# Mutating a minibinder against a carboxypeptidase regulatory-like domain

The target was a carboxypeptidase regulatory-like domain-containing protein from Planctomycetaceae.

Target sequence: MLKLHSPHTLKWVSLFGLFLAGCSYQPDDMPKIAPVTGVVTLDGQPLPEAEILFQPSSGRASTGMSDENGEYTLLFNRNTYGAKVDDHDVSIITYKQFDQSLSKLTAKVTEGDNVINLELKSKPKTKTR

Starting binder: PEYVPNPTREEAFARIVEFYKEQGASEEDATGFADQYMDQLAGLPAKERYRRFYESRVLKARQ

Predicted structure:
Amino acid sequence: MLKLHSPHTLKWVSLFGLFLAGCSYQPDDMPKIAPVTGVVTLDGQPLPEAEILFQPSSGRASTGMSDENGEYTLLFNRNTYGAKVDDHDVSIITYKQFDQSLSKLTAKVTEGDNVINLELKSKPKTKTR
Amino acid sequence: PEYVPNPTREEAFARIVEFYKEQGASEEDATGFADQYMDQLAGLPAKERYRRFYESRVLKARQ
């Protein structure tokens, strides 16, 4: 009488559907974050203590600071390394030069580990001998 | 920028943005740096949040 065709089959389909629905269709305001590391150089020399900003097309930027070997790791927030999977405008600020240098680059962050080396060239600021 | 010993969140944010703009960043980039720094400081007392930024970035940049 009751076995009527619905609950048993739908019950199992529900469990299967649960597998695919949840996380894949979240809003896009927080897309995937991928690790980013690399080396910053100025005229082929490691550039320490440079601040790096990766600005995505939208949403939260990621930042890092290069170490004594010019190596940097991006931080998305205080709990998450990396940057948004997106195209980024990259800005670099250095403090060691008496003349502040701001350099602009672009980079693409993809899924998986990203190693992105940032090769800067000095501008003719004070070229006294 | 001038040190403010106990800024509000809005005051601290504005001072950090000003610092990065003084370093040559656009308003958008300076905001990006400031948002990151404010997030990293979120677990600190209000007085400590700006002081740590000031000592680690502002004073260092003036060397």

All structures and effects on binding described here were computed, and none was tested by experiment.

## 1. Positions 39, 40 and 57

The starting binder, the initial reference, received D to R at position 39, Q to I at position 40 and R to Y at position 57. D39 had formed a salt bridge with target R60 and a hydrogen bond to the target's R78 backbone. Q40 had touched target L75, and R57 had paired with target E51.

The mutant ranked far worse and could not be placed reliably on the target. Losing complementary charges was a likely cause, especially with an arginine now facing target R60.

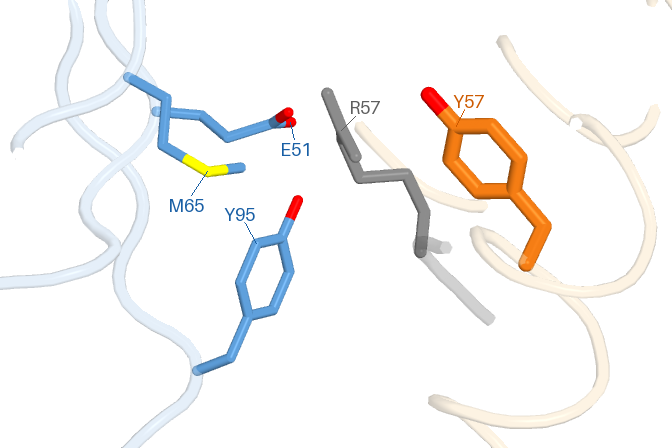
R to Y at position 57 is overlaid on the reference pose, with the old side chain gray, the new one orange and target E51, M65 and Y95 blue. These views use one predicted model apiece and draw its polar contacts as dashes; only those that persist from model to model count as bonds in the text.

## 2. Positions 33, 36 and 57

This mutant combined F to N at position 33, Q to R at position 36 and R to E at position 57. F33 had lain across target strand residues E51, I52, L53, T63 and I93. Q36 had hydrogen-bonded to the target backbone at A61 and F76, while R57 had bridged to target E51.

The combination was predicted to be severely damaging, and no dependable binding mode emerged. Asparagine probably covered the strands poorly, and E57 may have repelled target E51.

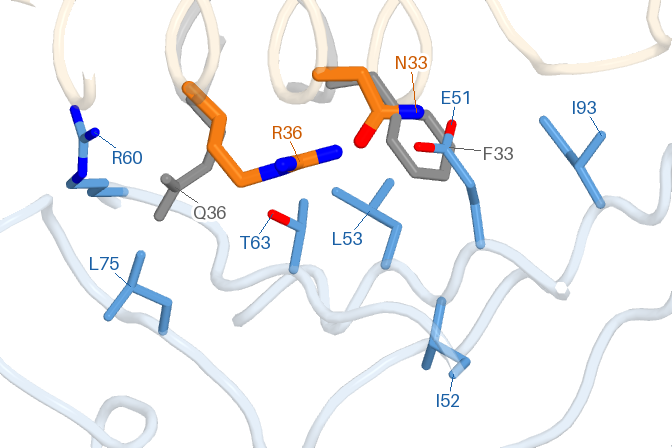
Q to R at position 36 and F to N at position 33 are overlaid on the reference pose near target L53, R60, T63 and I93.

## 3. Positions 22, 25 and 28

The mutations were E to T at position 22, A to I at position 25 and E to Y at position 28. E22 had made no lasting contact, loop residue A25 had grazed target I93 and L102, and E28 had rested against target Q55.

By the model, binding became much less likely, with the binder's placement uncertain. The sparse original contacts did not explain so large a drop.

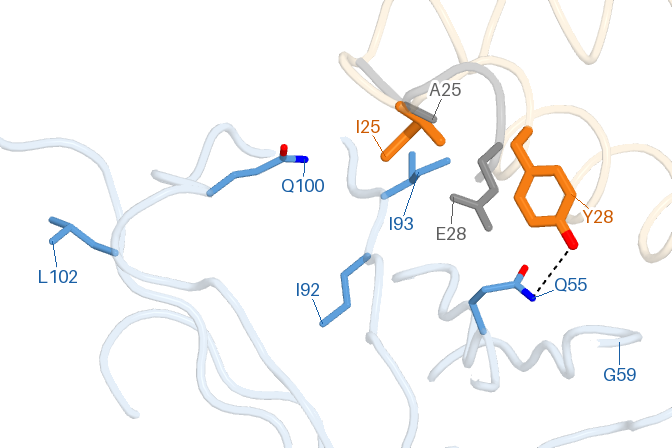
E to Y at position 28 and A to I at position 25 appear with target Q55, I93 and L102.

## 4. Position 22

E to K at position 22 reversed a charge in the binder's first helix, at a site with no consistent target partner.

This mutant ranked worse. K22 found no partner either, while binder D39 gained a salt bridge with target R78 and stopped packing against target R60. These contacts offered no clear reason for the decline.

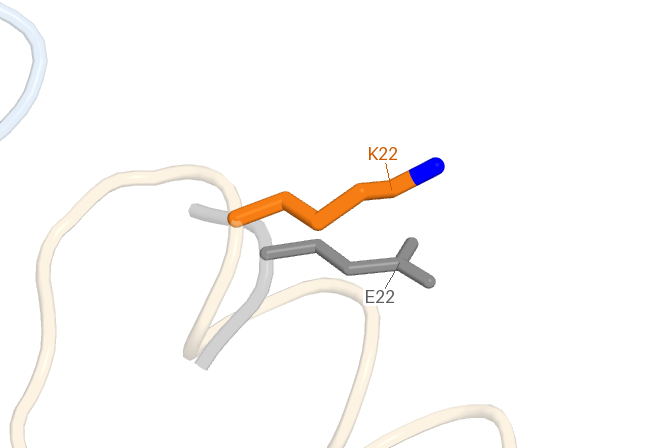
E to K at position 22 is shown, with no target residue near enough to draw.

## 5. Positions 29, 39 and 57

D to F at position 29 accompanied D to Y at position 39 and R to N at position 57. D29 had touched target L53, hydrogen-bonded to target S91 and formed a salt bridge with target K104. D39 and R57 had paired with target R60 and E51, respectively.

The ranking fell steeply, and the model gave no trustworthy complex. Each mutation removed a charge that had complemented the target, so any or all could have contributed.

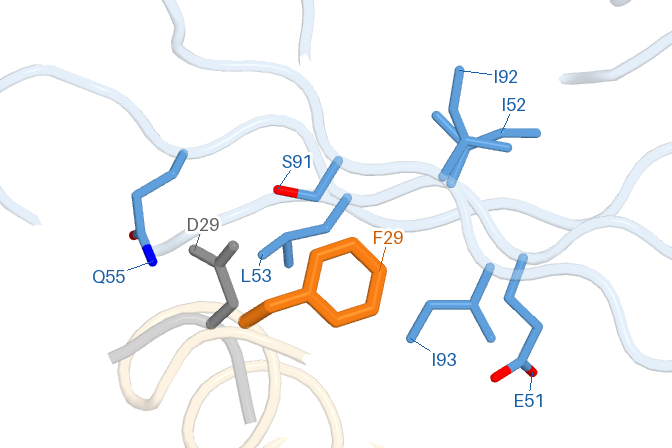
D to F at position 29 is superimposed on the reference pose beside target L53, S91 and I93.

## 6. Position 29

D to R at position 29 was made alone, replacing the second-helix aspartate that had met target L53, S91 and K104.

That sufficed to make binding far less likely, by the model, and left the pose unresolved. The site beside target L53 and S91 apparently suited a short hydrogen-bond acceptor better than a long, positive side chain.

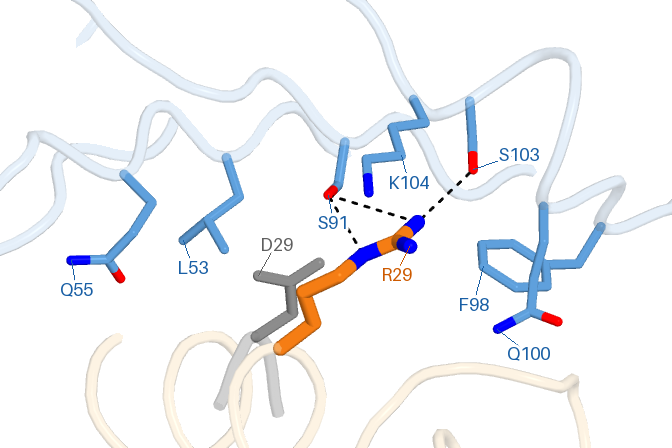
D to R at position 29 appears among target L53, Q55, S91 and K104.

## 7. Position 33

F to E at position 33 replaced the ring that had spanned target E51, I52, L53, T63 and I93.

The prediction was strongly damaging, with no credible placement of the binder. Glutamate presumably sacrificed nonpolar packing while bringing a negative charge close to target E51. Burying a charge among leucine and isoleucine side chains is generally costly, because it must shed water.

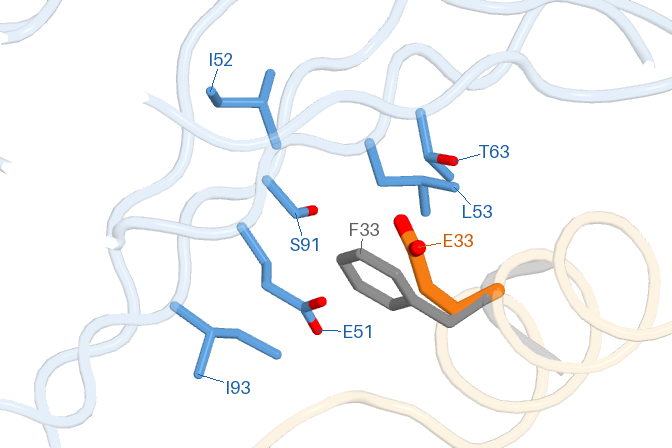
F to E at position 33 is overlaid on the reference pose against target E51, L53, T63 and I93.

## 8. Position 28

E to K at position 28 reversed a charge early in the binder's second helix, where glutamate had leaned on target Q55.

The mutant ranked better and became the reference, so K28 was carried forward. Lysine still touched target Q55, and binder D39 lost its packing against target R60. That loss had also occurred in mutant 4, so the contacts did not explain the gain. Relief of repulsion on the binder's acidic second helix was one possibility.

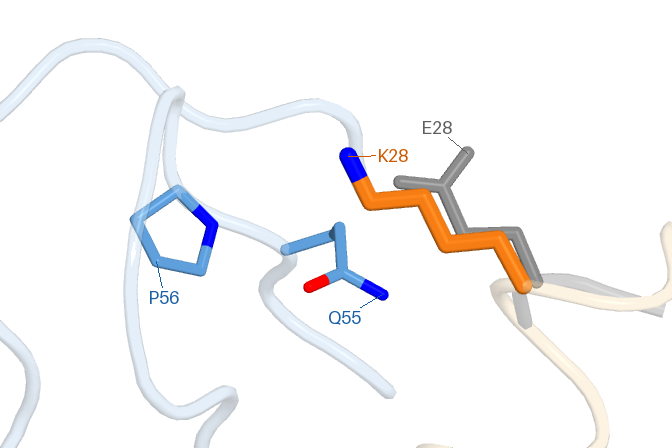
E to K at position 28 is shown beside target Q55 and P56.

## 9. Positions 24, 43 and 61

The K28 reference received G to M at position 24, G to Q at position 43 and A to Q at position 61. In the binder's loops, G24 had lacked a stable contact and G43 had only brushed target R78. Binder A61, in the third helix, had sat against target Y95.

This version ranked much worse, and its pose was uncertain. The loops may have needed glycine's backbone freedom, or glutamine may have crowded target Y95.

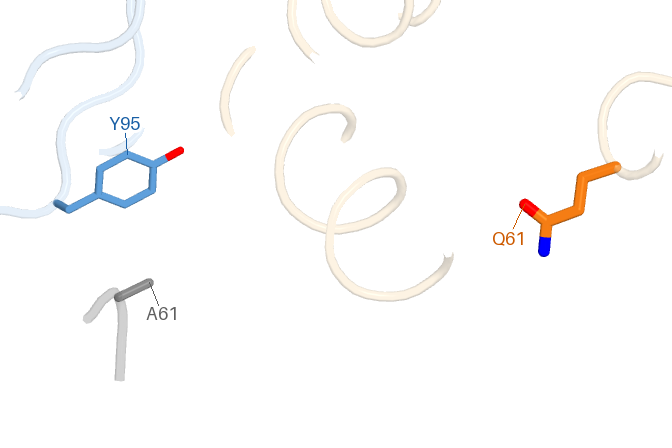
A to Q at position 61 is superimposed on the reference pose next to target Y95.

## 10. Positions 1, 23 and 36

P to Q at position 1 came with Q to R at position 23 and Q to N at position 36. P1 had no regular partner, and Q23 had touched target I93. Q36 had packed against target T63 and hydrogen-bonded to the target backbone at A61 and F76.

The set was predicted to be advantageous, and all three mutations joined K28 in the reference. Q1 remained unengaged, and R23 kept the contact with target I93. N36 held on to target A61 and T63, exchanging the F76 hydrogen bond for one to T63. The shorter amide may have fitted this polar site better, although no mutant isolated its contribution.

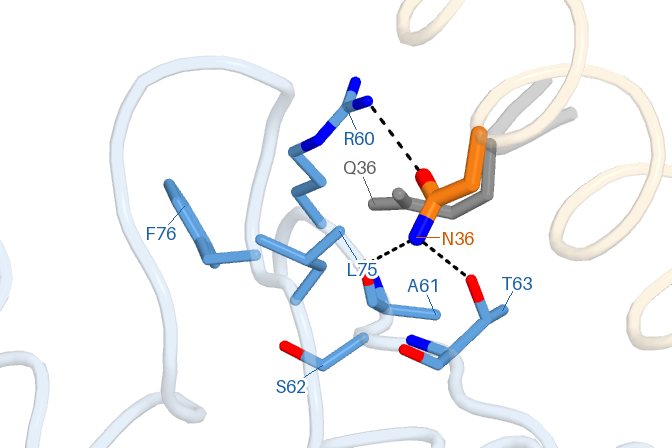
Q to N at position 36 appears with target A61, T63 and F76.

## 11. Positions 29, 36 and 56

The mutations were D to K at position 29, N to L at position 36 and S to R at position 56. D29 had engaged target L53 and S91, N36 had hydrogen-bonded to target A61 and T63, and S56 had made no persistent contact.

By the model, this mutant was far less likely to bind. In a shifted pose, K29 still bonded to target S91, L36 touched target E51, T63 and M65, and R56 also reached M65. Binder Y37 gained a hydrogen bond to target E51, but binder Y20 stopped packing there, and D39 lost its bond to the target's R78 backbone. The new contacts apparently could not replace the original polar anchors, which leucine's side chain could not supply.

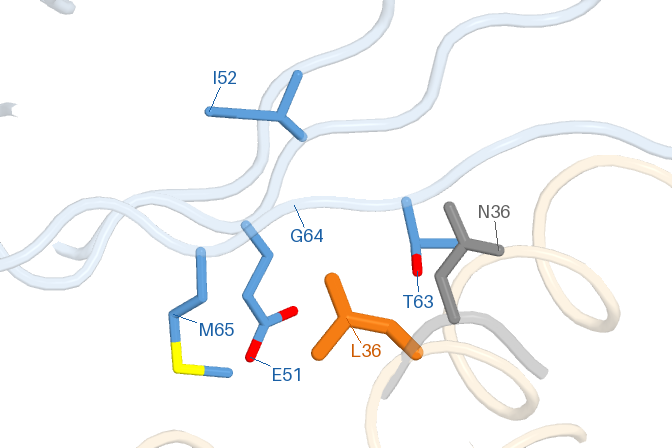
N to L at position 36 is shown near target E51, T63 and M65, with the reference binder laid onto the new pose.

## 12. Positions 23, 29 and 36

This mutant carried R to Y at position 23, D to L at position 29 and N to H at position 36. On the target, R23 had met I93, D29 had met L53 and S91, and N36 had bonded to A61 and T63.

It ranked far below the reference, without a reliable bound structure. Leucine could not hydrogen-bond to target S91, and histidine may have been too bulky for the asparagine site.

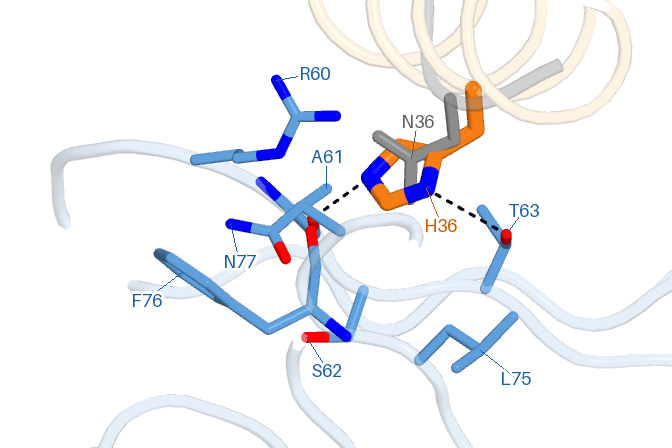
N to H at position 36 appears among target A61, T63, L75 and F76.

## 13. Positions 28, 33 and 60

K to R at position 28 was combined with F to N at position 33 and K to A at position 60. K28 had touched target Q55, and F33 had covered the target's strands. Binder K60 had formed a salt bridge with target E49 and lain against target Y95.

Together they were predicted to be highly damaging, and the pose could not be established. Loss of the ring was a plausible cause, given mutant 7, though removing the lysine's salt bridge may have added to it.

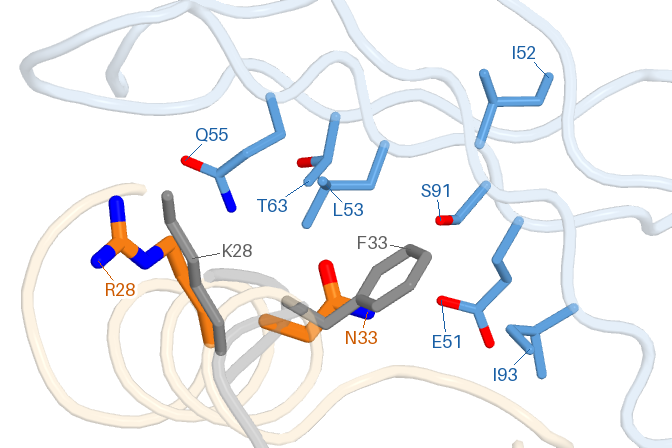
F to N at position 33 and K to R at position 28 are overlaid on the reference pose near target L53, Q55 and I93.

## 14. Positions 33, 36 and 57

Here the binder received F to K at position 33, N to G at position 36 and R to V at position 57. F33 had occupied the patch around target L53, and N36 had bonded to target A61 and T63. R57 had paired with target E51 and touched target Y95.

Modeled binding became much less likely, with no convincing arrangement of the complex. Aromatic packing, hydrogen bonding and charge pairing were probably lost together, and glycine may also have loosened the helix.

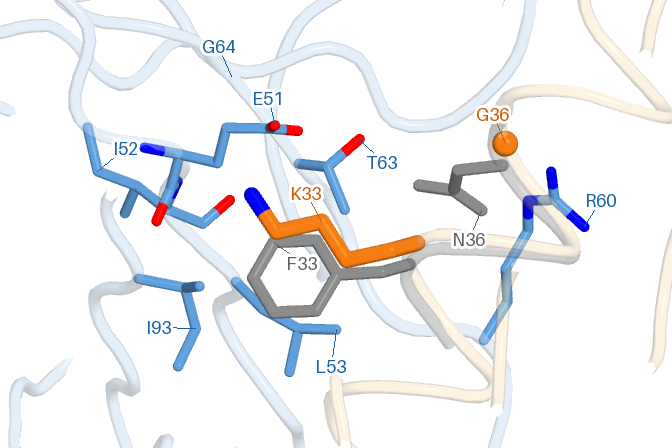
F to K at position 33 and N to G at position 36 are superimposed on the reference pose by target E51, L53 and T63.

## 15. Positions 19, 29 and 33

F to M at position 19 accompanied D to E at position 29 and F to R at position 33. F19 had rested on target Y95, while D29 and F33 had shared target L53, with D29 also bonding to target S91.

The mutant ranked far worse, leaving its orientation in doubt. Arginine likely suited the nonpolar patch poorly, so the mild lengthening of aspartate to glutamate could not be judged separately.

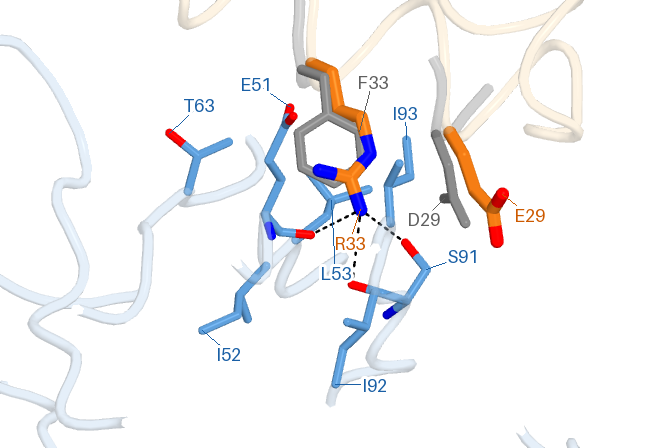
F to R at position 33 and D to E at position 29 appear with target L53, S91 and I93.

## 16. Positions 20, 23 and 36

The mutations were Y to H at position 20, R to N at position 23 and N to Y at position 36. Y20 had packed against and hydrogen-bonded to target E51, R23 had touched target I93, and N36 had bonded to target A61 and T63.

The predicted effect was very damaging. H20 preserved the E51 contacts, but N23 only skimmed target Q100 and S101. Y36 lay against target T63, G64 and M65 without hydrogen bonds. Binder Y37 and R57 gained hydrogen bonds to target E51 and the E49 backbone, respectively, whereas D39 lost its links to target R60 and R78. As in mutant 11, a bulkier residue at position 36 may have disturbed the neighboring polar contacts.

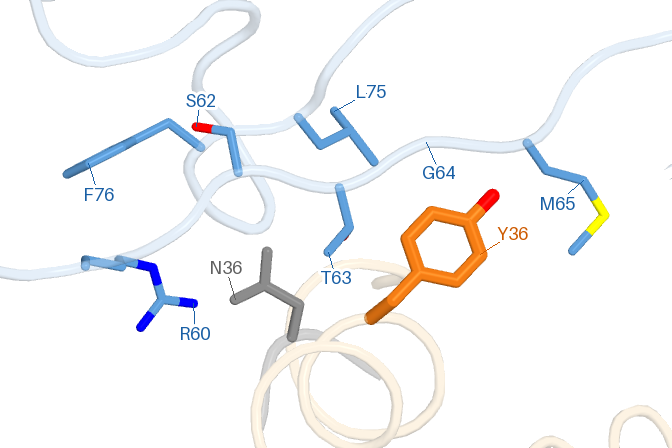
N to Y at position 36 is shown with target R60, T63, G64 and M65.

## What the predictions favored

The best design was mutant 10, which ranked far better than the start and had a confidently predicted interface. It carried P to Q at position 1, Q to R at position 23, E to K at position 28 and Q to N at position 36.

Final binder: QEYVPNPTREEAFARIVEFYKERGASEKDATGFADNYMDQLAGLPAKERYRRFYESRVLKARQ

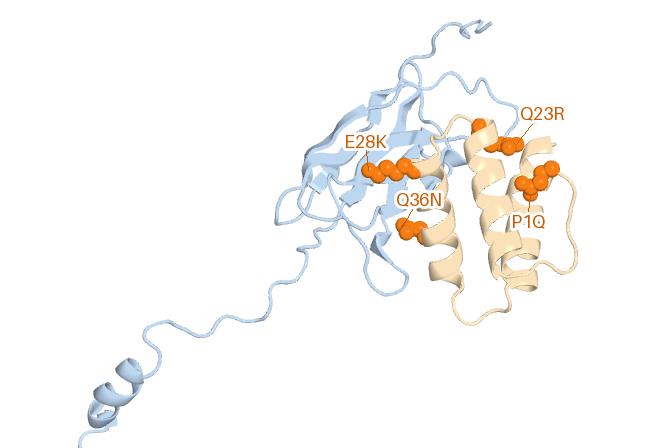
The final complex shows the target in pale blue, the binder in pale orange and the mutated side chains as orange spheres.

The predictions favored an interface centered on the binder's second helix: an aromatic F33 over target I52, L53 and I93, a short acidic D29 at target S91, and a compact amide, N36, at target A61 and T63. Single mutations supported keeping F33 and D29, and preferred lysine over glutamate at position 28 but the reverse at position 22.

Around that center, the favored design matched charges, with binder D35 and D39 facing target R60, and binder R57 and K60 facing target E51 and E49. Binder F19, Y20 and R23 added packing against target Y95, E51 and I93, respectively, though none of these outer roles was tested alone. The predictions argued against polar or charged replacements for F33 and, with less certainty, against bulky residues at position 36 or trading salt bridges and hydrogen bonds for extra packing.